Reading the interface of a minibinder against a Mucilaginibacter DUF6922 protein

The target was a DUF6922 domain-containing protein from Mucilaginibacter, possibly just one domain of it. The site was a mostly helical surface with a hydrophobic patch bordered by polar and positively charged side chains, and the binder was a 93-residue miniprotein. All structures and binding outcomes here were predicted by computer, and none was measured.

Target sequence: MDKPILSKQAFWDVDMDSIDYEKNALFVMESVINSGSLEDFRSIKRFYGDKKIAKTIINTKELGPKEVNFCCHVFKLKLQDFIYPIKKHSPALSADYYGA

Starting binder sequence: EEEEDEESDFVELLKGMKKSADKIKDPTAKAMAKNIINKLKEAETEEQVFDAAMDGLAAIEAKADSGDGPVKEELESILDNIVKVLSALLKEE

Predicted structure:
């Protein structure tokens, strides 16, 4: 099977049959991490593998501190591995949550 | 009684969380920790355990962000055990 089996729960506003799961891997991972079920998590781990998830998710601009912390524990990442400012914790440059 | 591998680890993680929660001094953090533990105990399916663990992880991070260092330290053992629950669930087929 050349695509993961995912629920509409994480993709409530998306045509899932039209997704290119290789081209949009980061979007898929972000959607599952933000709002997916246990089976959705298992599905992306099965489809992409832990190594690809770890290498891909560090490019996120769409995860908050809670989701980044989860990824660090589950995918064995460090906060410093994340390339972009973490949403809700980037007050100086991006004026996200905290705008400081 | 017959044990499932993950279920026996889960019971030990819950016992550790209960022990840690009893030592919490901050009343709000203690109440939150006990609520997380109760939701995990009441869960009857893996999806319910997963949802309770994800909610618990988020609640602890929010409390740690709003609290001072001692509150964060008091919740760290509970956080570690929640992460272990999540990791075990995610290793399943």
């Amino acid at each position: 099977m050349d695509k993961p089996i995912l629920s509409k729960q994480a993709f409530w506003d998306v045509d899932m049959d039209s997704i290119d799961y290789e081209k949009n891997a980061l979007f898929v991972m972000e959607s599952v991490i933000n709002s997916g079920s246990l089976e959705d998590f298992r599905s992306i781990k099965r489809f992409y593998g832990d190594k690809k998830i770890a290498k891909t998710i560090i490019n996120t601009k769409e995860l908050g501190p809670k989701e980044v912390n989860f990824c660090c524990h589950v995918f064995k990442l460090k906060l410093q591995d994340f390339i972009y400012p973490i949403k809700k914790h980037s007050p100086a440059l991006s004026a996200d949550y905290y705008g400081a | 009684e017959e044990e499932e591998d993950e279920e026996s680890d889960f019971v030990e993680l819950l016992k550790g969380m209960k022990k840690s929660a009893d030592k919490i001094k901050d009343p709000t953090a203690k109440a939150m920790a006990k609520n997380i533990i109760n939701k995990l105990k009441e869960a009857e399916t893996e999806e319910q355990v997963f949802d309770a663990a994800m909610d618990g992880l988020a609640a602890i991070e929010a409390k740690a962000d709003s609290g001072d260092g001692p509150v964060k330290e008091e919740l760290e053992s509970i956080l570690d055990n929640i992460v272990k629950v999540l990791s075990a669930l995610l290793k399943e087929e």

The target's patch included L38, F41, F70 and V74, with S37, R42, K45, K66, N69 and H73 around it. The starting binder laid its third and fourth helices across this surface. A script chose the edits, and each variant was compared with the reference, meaning the best design up to that point. Edited positions always belong to the binder.

The first variant was E47L/V83T/L90E. In the third helix, E47 had rested against the target's S37 and L38 and hydrogen-bonded to the L38 backbone. In the fourth, V83 had touched the target's H73, and L90 had sat among its F41, K45, F70 and V74. Computed binding went down sharply, and the binder could not be placed reliably. A charge in a largely hydrophobic pocket is a plausible cause, as is leucine's inability to make a side-chain hydrogen bond at 47.

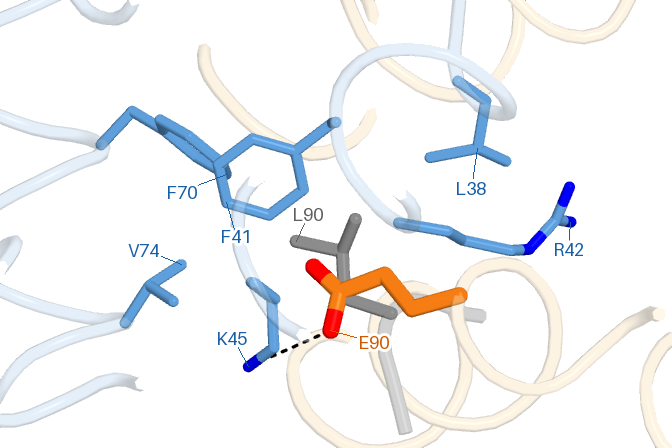
L90E beside the target's F41, K45, F70 and V74, with the old side chain in gray, the new one in orange and target residues in blue. Here and below, any dashes link polar atoms that lie close in one sampled model; some don't hold up in repeat predictions, and the text doesn't count them.

Next came L89N alone. Near the end of the fourth helix, L89 had leaned on the target's L38 and hydrogen-bonded to R42 through its own backbone. The edit was predicted to be harmless, and the reference stayed. Asparagine kept both interactions, suggesting that this position did not need a hydrophobic side chain.

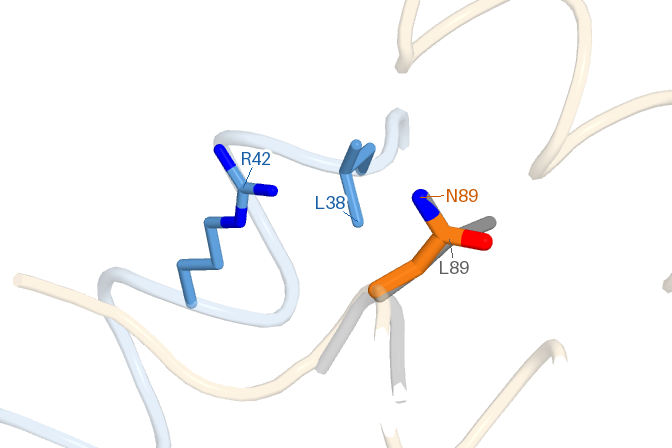
L89N with the target's L38 and R42.

E61R/L79A/L90N changed the pocket leucine along with E61, which had lain against the target's K66 and N69, and L79, which had no consistent target contact. This variant was expected to be a much weaker binder. No dependable binding arrangement emerged. Asparagine probably filled the pocket poorly, and arginine near the target's K66 may have added repulsion.

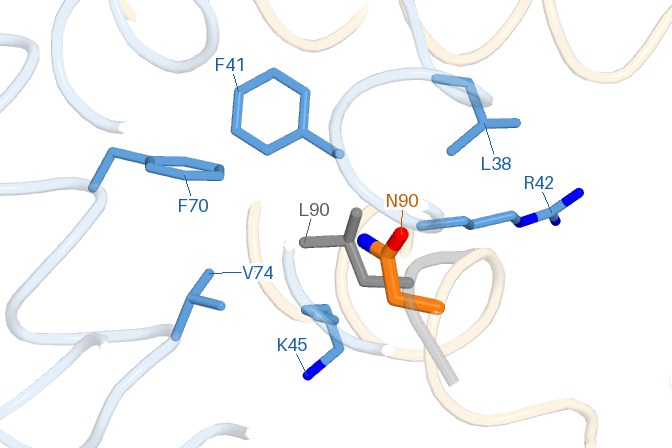
L90N near the target's F41, K45, F70 and V74, with the variant overlaid on the earlier design's pose.

F50M/M54L/L90M exchanged hydrophobic residues for other hydrophobic residues. F50 had covered the target's S37, L38 and F41, while M54 and L90 both touched F70. The variant came out behind in the prediction, and its position on the target was uncertain. Hydrophobicity alone was apparently not enough, so shape probably mattered somewhere among these positions.

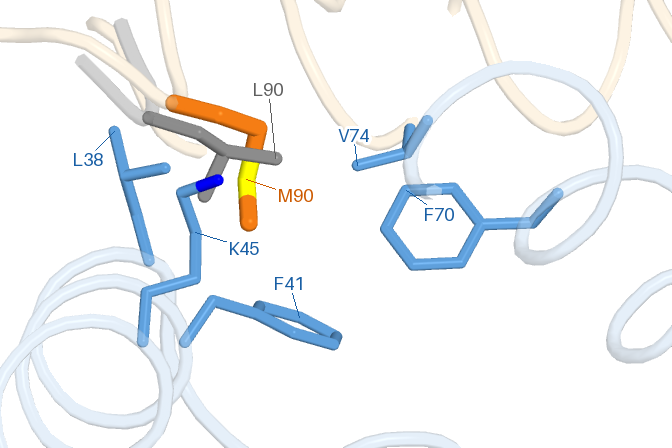
L90M with the target's L38, F41, K45, F70 and V74.

In E46W/L57I/E93Q, the original E46 had formed a salt bridge with the target's R42, L57 had contacted F70, and the tail residue E93 had brushed E39, R42 and R46. Computed binding held about level, so the edits were not kept. The binder shifted, leaving W46 and I57 with only glancing contacts, while Q93 hydrogen-bonded to the target's R46. Binder F50 also reached the target's F70, and M54 and D55 engaged its K66. These gains may have offset the lost bridge.

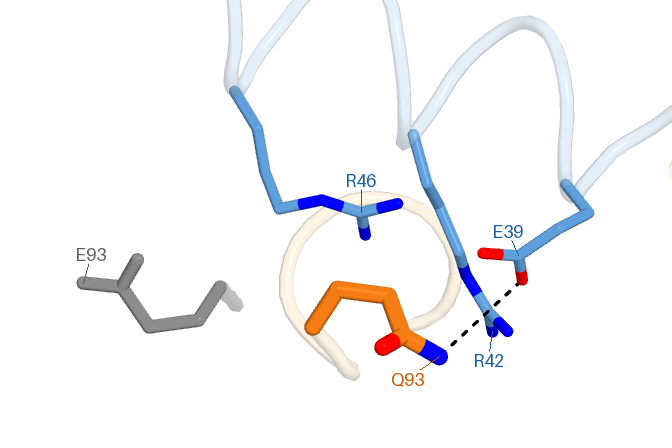
E93Q with the target's E39, R42 and R46.

E47Y/F50Y put tyrosines at the two positions that had met the target's S37 and L38, with F50 also reaching F41. It was predicted to bind more weakly. The binder moved, Y47 lay against the target's L38 and E39 without the backbone hydrogen bond, and Y50 kept only L38. Extra bulk at 47 or a hydroxyl in the hydrophobic patch could each have displaced the helix.

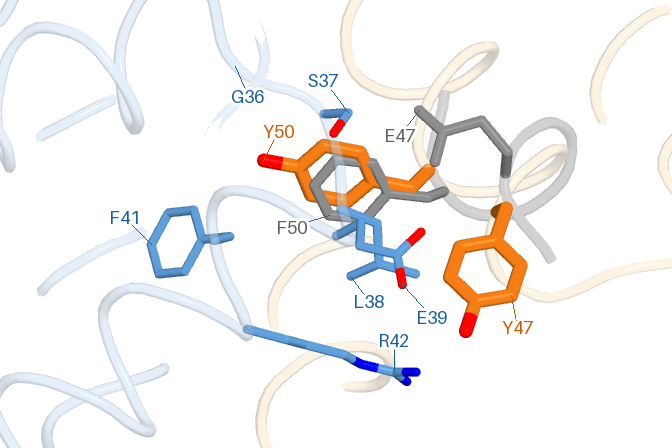
F50Y and E47Y near the target's S37, L38, E39 and F41.

E47Q/V83T altered the hydrogen-bonding partner of the target's L38 backbone and the valine beside its H73. Computed binding was essentially unchanged, and the reference stood. Q47 preserved the hydrogen bond, T83 still touched H73, and binder E92 gained a salt bridge to the target's R42. Position 47 therefore seemed to need a hydrogen-bonding group more than a charge.

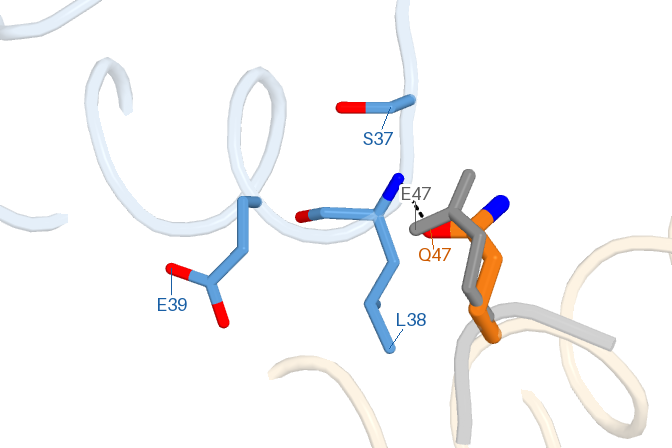
E47Q with the target's S37, L38 and E39.

E46D/E47Q/E92A combined that glutamine with edits to two neighbors of the target's R42, the salt-bridging E46 and the tail's E92. It came out level in the prediction and was set aside. Despite a shift in pose, D46 held the bridge and Q47 the hydrogen bond. A92 made only faint contact, and binder L79 reached the target's H73. Conserving the polar interactions probably explained the tolerance.

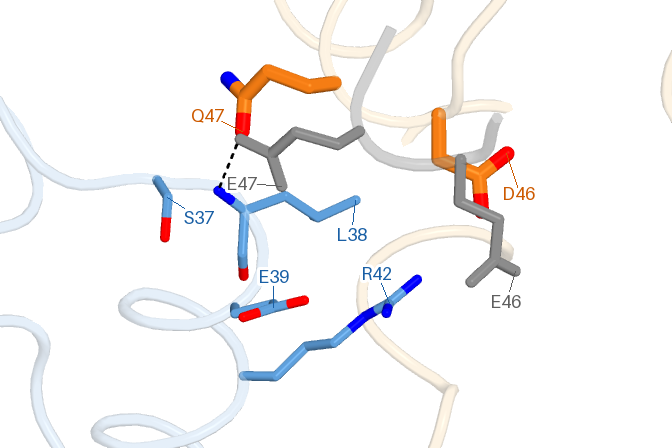
E47Q and E46D near the target's S37, L38 and R42.

Then came E61Q/L79I/E93N. E61 had been against the target's K66 and N69, L79 had lacked a regular partner, and E93 had only skimmed the surface. The variant was expected to be a stronger binder and became the reference. Q61 stayed on the target's N69 and gained a hydrogen bond to H73, which I79 grazed and binder L57 now contacted too. N93 had no lasting contact. Fuller engagement of H73 was the likely benefit, though no single edit could be credited.

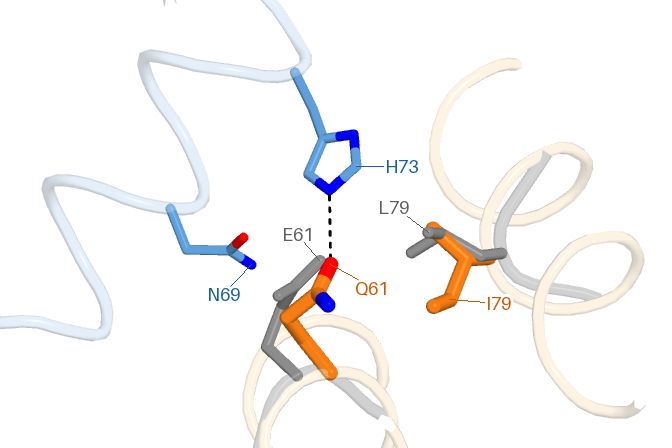
E61Q and L79I with the target's N69 and H73, the old binder overlaid on the new pose.

L57S/E92A was built on that design, in which L57 touched the target's H73 and E92 formed a salt bridge with its R46. Computed binding went up, and both edits were carried forward. S57 hydrogen-bonded to the target's N69, while A92 merely brushed R42. Binder F50 settled onto the target's F70, and I79 onto H73. A small polar residue may have suited N69 and let the helices seat better, but the two edits were not separated.

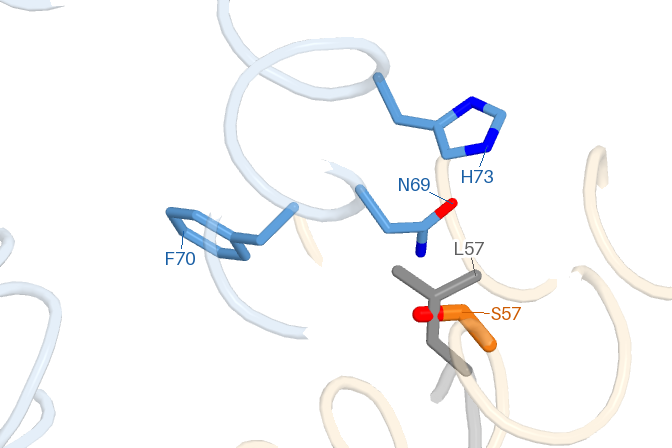
L57S with the target's N69, F70 and H73.

E46D/Q61K/L89S changed the residues that bridged to the target's R42, hydrogen-bonded to H73 and leaned on L38, respectively. Together the edits were predicted to be harmful. D46 lost the bridge this time, K61 only grazed the target's N69, and binder I79 left H73. S89 kept its backbone hydrogen bond but no longer reached L38. Since aspartate had been tolerated at 46 earlier, the loss around H73 or the accumulation of small losses seemed the better explanation.

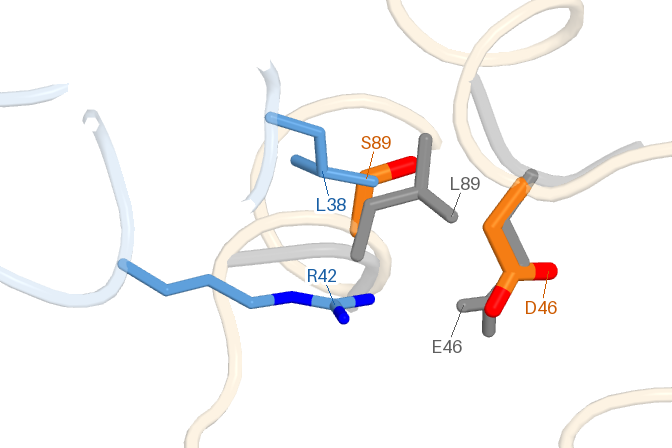
L89S and E46D with the target's L38 and R42.

E46P/D55G/S57A lay entirely in the third helix. E46 had paired with the target's R42 and S57 with N69, while D55 by now had a salt bridge to K66 and both touched and hydrogen-bonded to Y97. The variant was predicted to bind far more weakly. All those polar links vanished and the binder shifted, taking F50 and M54 off the target's F70. A57 ended up against the target's K66, and G55 just reached Y98. Proline and glycine may also have destabilized the helix.

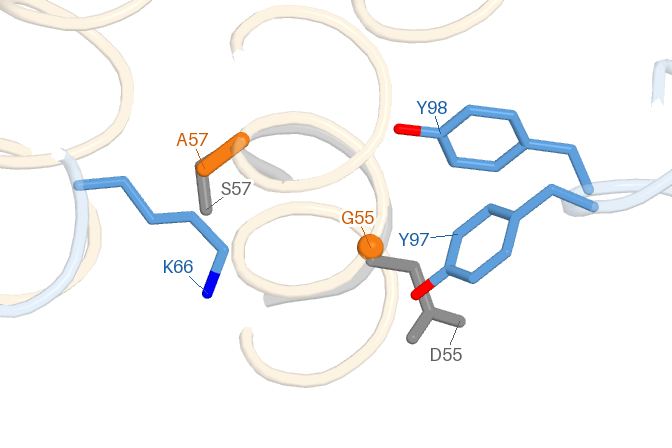
D55G and S57A near the target's K66, Y97 and Y98, the old binder overlaid on the new pose.

V83N/L90D/A92W replaced the valine at the target's H73, the leucine in the F41/F70 pocket and the alanine skimming R42. It came out far behind in the prediction. N83 hydrogen-bonded to H73, but binder Q61 and I79 lost that residue, L89 lost the target's L38, and W92 added little. D90 formed a salt bridge with the target's K45, yet sat near the like charge of its D50 and gave up the hydrophobic contacts. That was probably a poor trade.

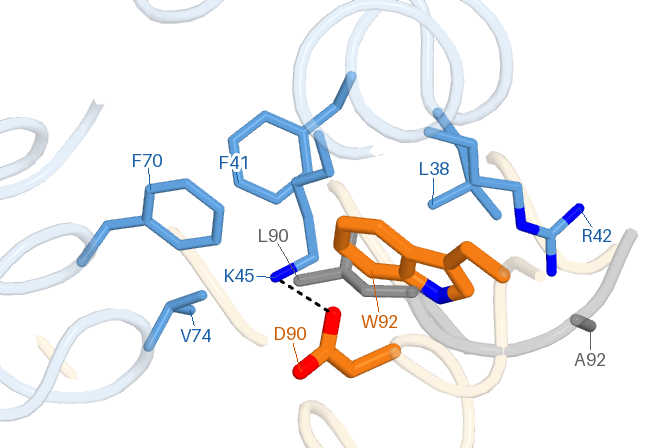
L90D and A92W near the target's F41, R42, K45, F70 and V74.

In E47V/A92Y, the outgoing residues were the hydrogen-bonding partner of the target's L38 backbone and the tail alanine near R42. This was expected to be a weaker binder. V47 made only slight contact with L38, Y92 hardly engaged the target's R42 or R46, and binder I79 slipped off H73. The missing hydrogen bond was a likely contributor, given that glutamine had kept it and been tolerated.

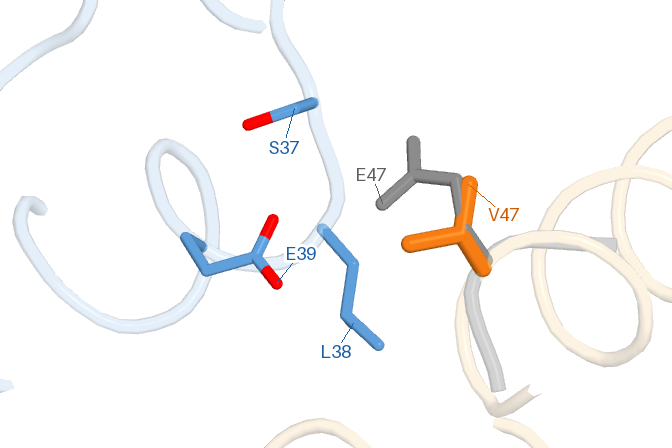
E47V with the target's S37, L38 and E39.

E46R/E47W/L90V altered the salt bridge to the target's R42, the hydrogen bond to its L38 and the pocket leucine. Computed binding fell steeply, with no trustworthy placement of the binder. Any of the edits could have contributed, since arginine would repel R42, tryptophan could not accept the hydrogen bond, and valine would reach less far into the pocket.

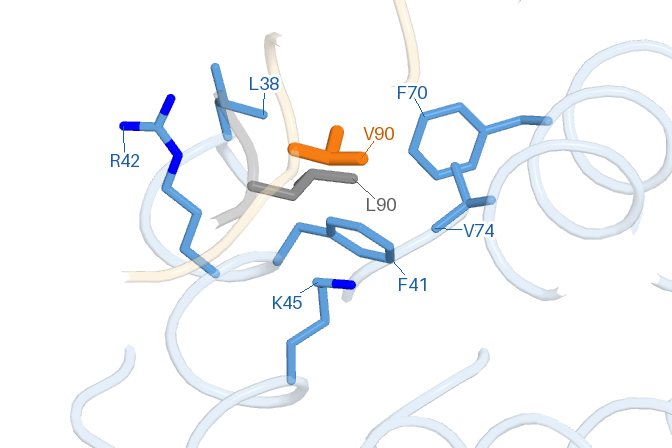
L90V with the target's F41, K45, F70 and V74.

V83T was then tried alone, at the valine resting on the target's H73. It was predicted to be helpful and became the reference. T83 touched the same histidine, so the contacts did not explain the gain. A hydroxyl on a valine-sized side chain may suit this polar edge, but the same edit had brought no gain alongside E47Q in the starting design, so context probably mattered.

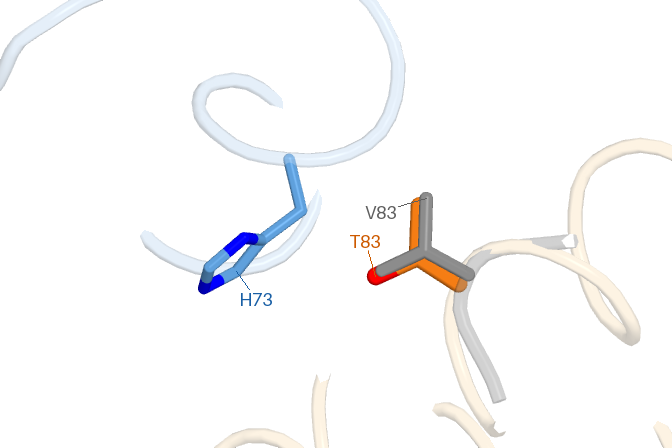
V83T with the target's H73.

F50L/L86V/L90F reworked the center of the interface. In the reference, F50 contacted the target's L38, F41 and F70, L86 its F70 and V74, and L90 its F41, K45 and F70. The variant was predicted to bind much more weakly. L50 kept the same partners and F90 added the target's L38 and V74, but V86 lost V74 and binder M54 lost F41. Those changes hardly accounted for so large a drop, although a poorer fit among the reshaped side chains was plausible.

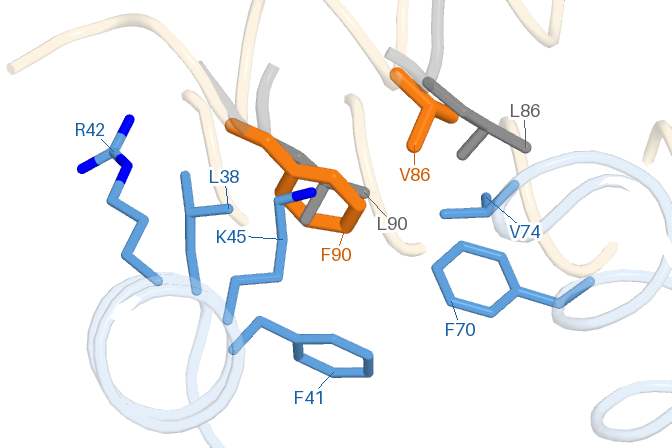
L90F and L86V near the target's L38, F41, K45, F70 and V74.

S20F changed a serine in the first helix that had no regular contact with the target. The edit was predicted to be neutral and was not kept. F20 also stayed clear of the target, which likely explained the lack of effect.

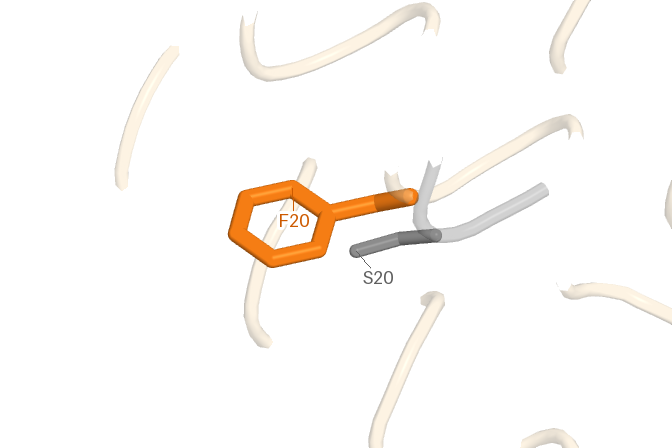
S20F, with no target residue close enough to be drawn.

The best design overall carried L57S/E61Q/L79I/V83T/E92A/E93N. It was expected to be a much stronger binder than the start, and its interface was modelled with confidence.

Final binder sequence: EEEEDEESDFVELLKGMKKSADKIKDPTAKAMAKNIINKLKEAETEEQVFDAAMDGSAAIQAKADSGDGPVKEELESIIDNITKVLSALLKAN

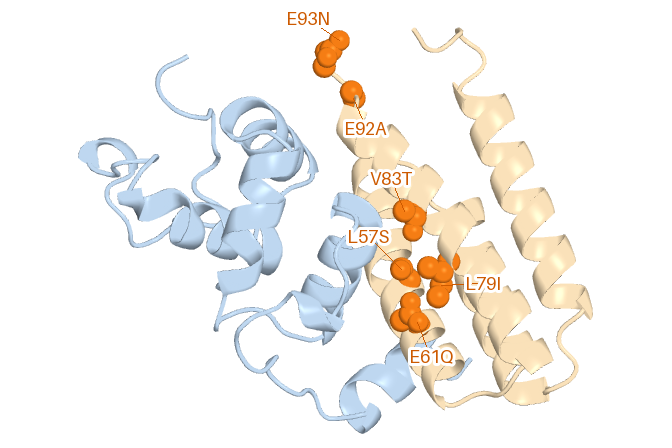
The final complex, with the target in pale blue, the binder in pale orange and side chains that differ from the start as orange spheres.

For this target, the predictions favored keeping binder F50, M54, L86 and L90 over the patch formed by the target's L38, F41, F70 and V74. Every variant that replaced F50 or L90 fell behind, even with hydrophobic substitutes, although each carried other edits too.

Around that core, the predictions favored a hydrogen-bond acceptor such as glutamate or glutamine at binder position 47, facing the target's L38 backbone. At the target's N69 and H73 they favored a small polar S57, a hydrogen-bonding Q61, and the branched side chains of I79 and T83. Acids at binder 46 and 55 complemented the target's R42 and K66, though the bridge from 46 appeared replaceable. Position 89 accepted asparagine, and the tail did not need its acids at 92 and 93.

The changes to avoid, judging mostly from combined edits, were polar or charged residues at 90, reshaping the hydrophobic core, hydrophobic or aromatic residues at 47, positive charges at 46 or 61, and proline or glycine in the third helix.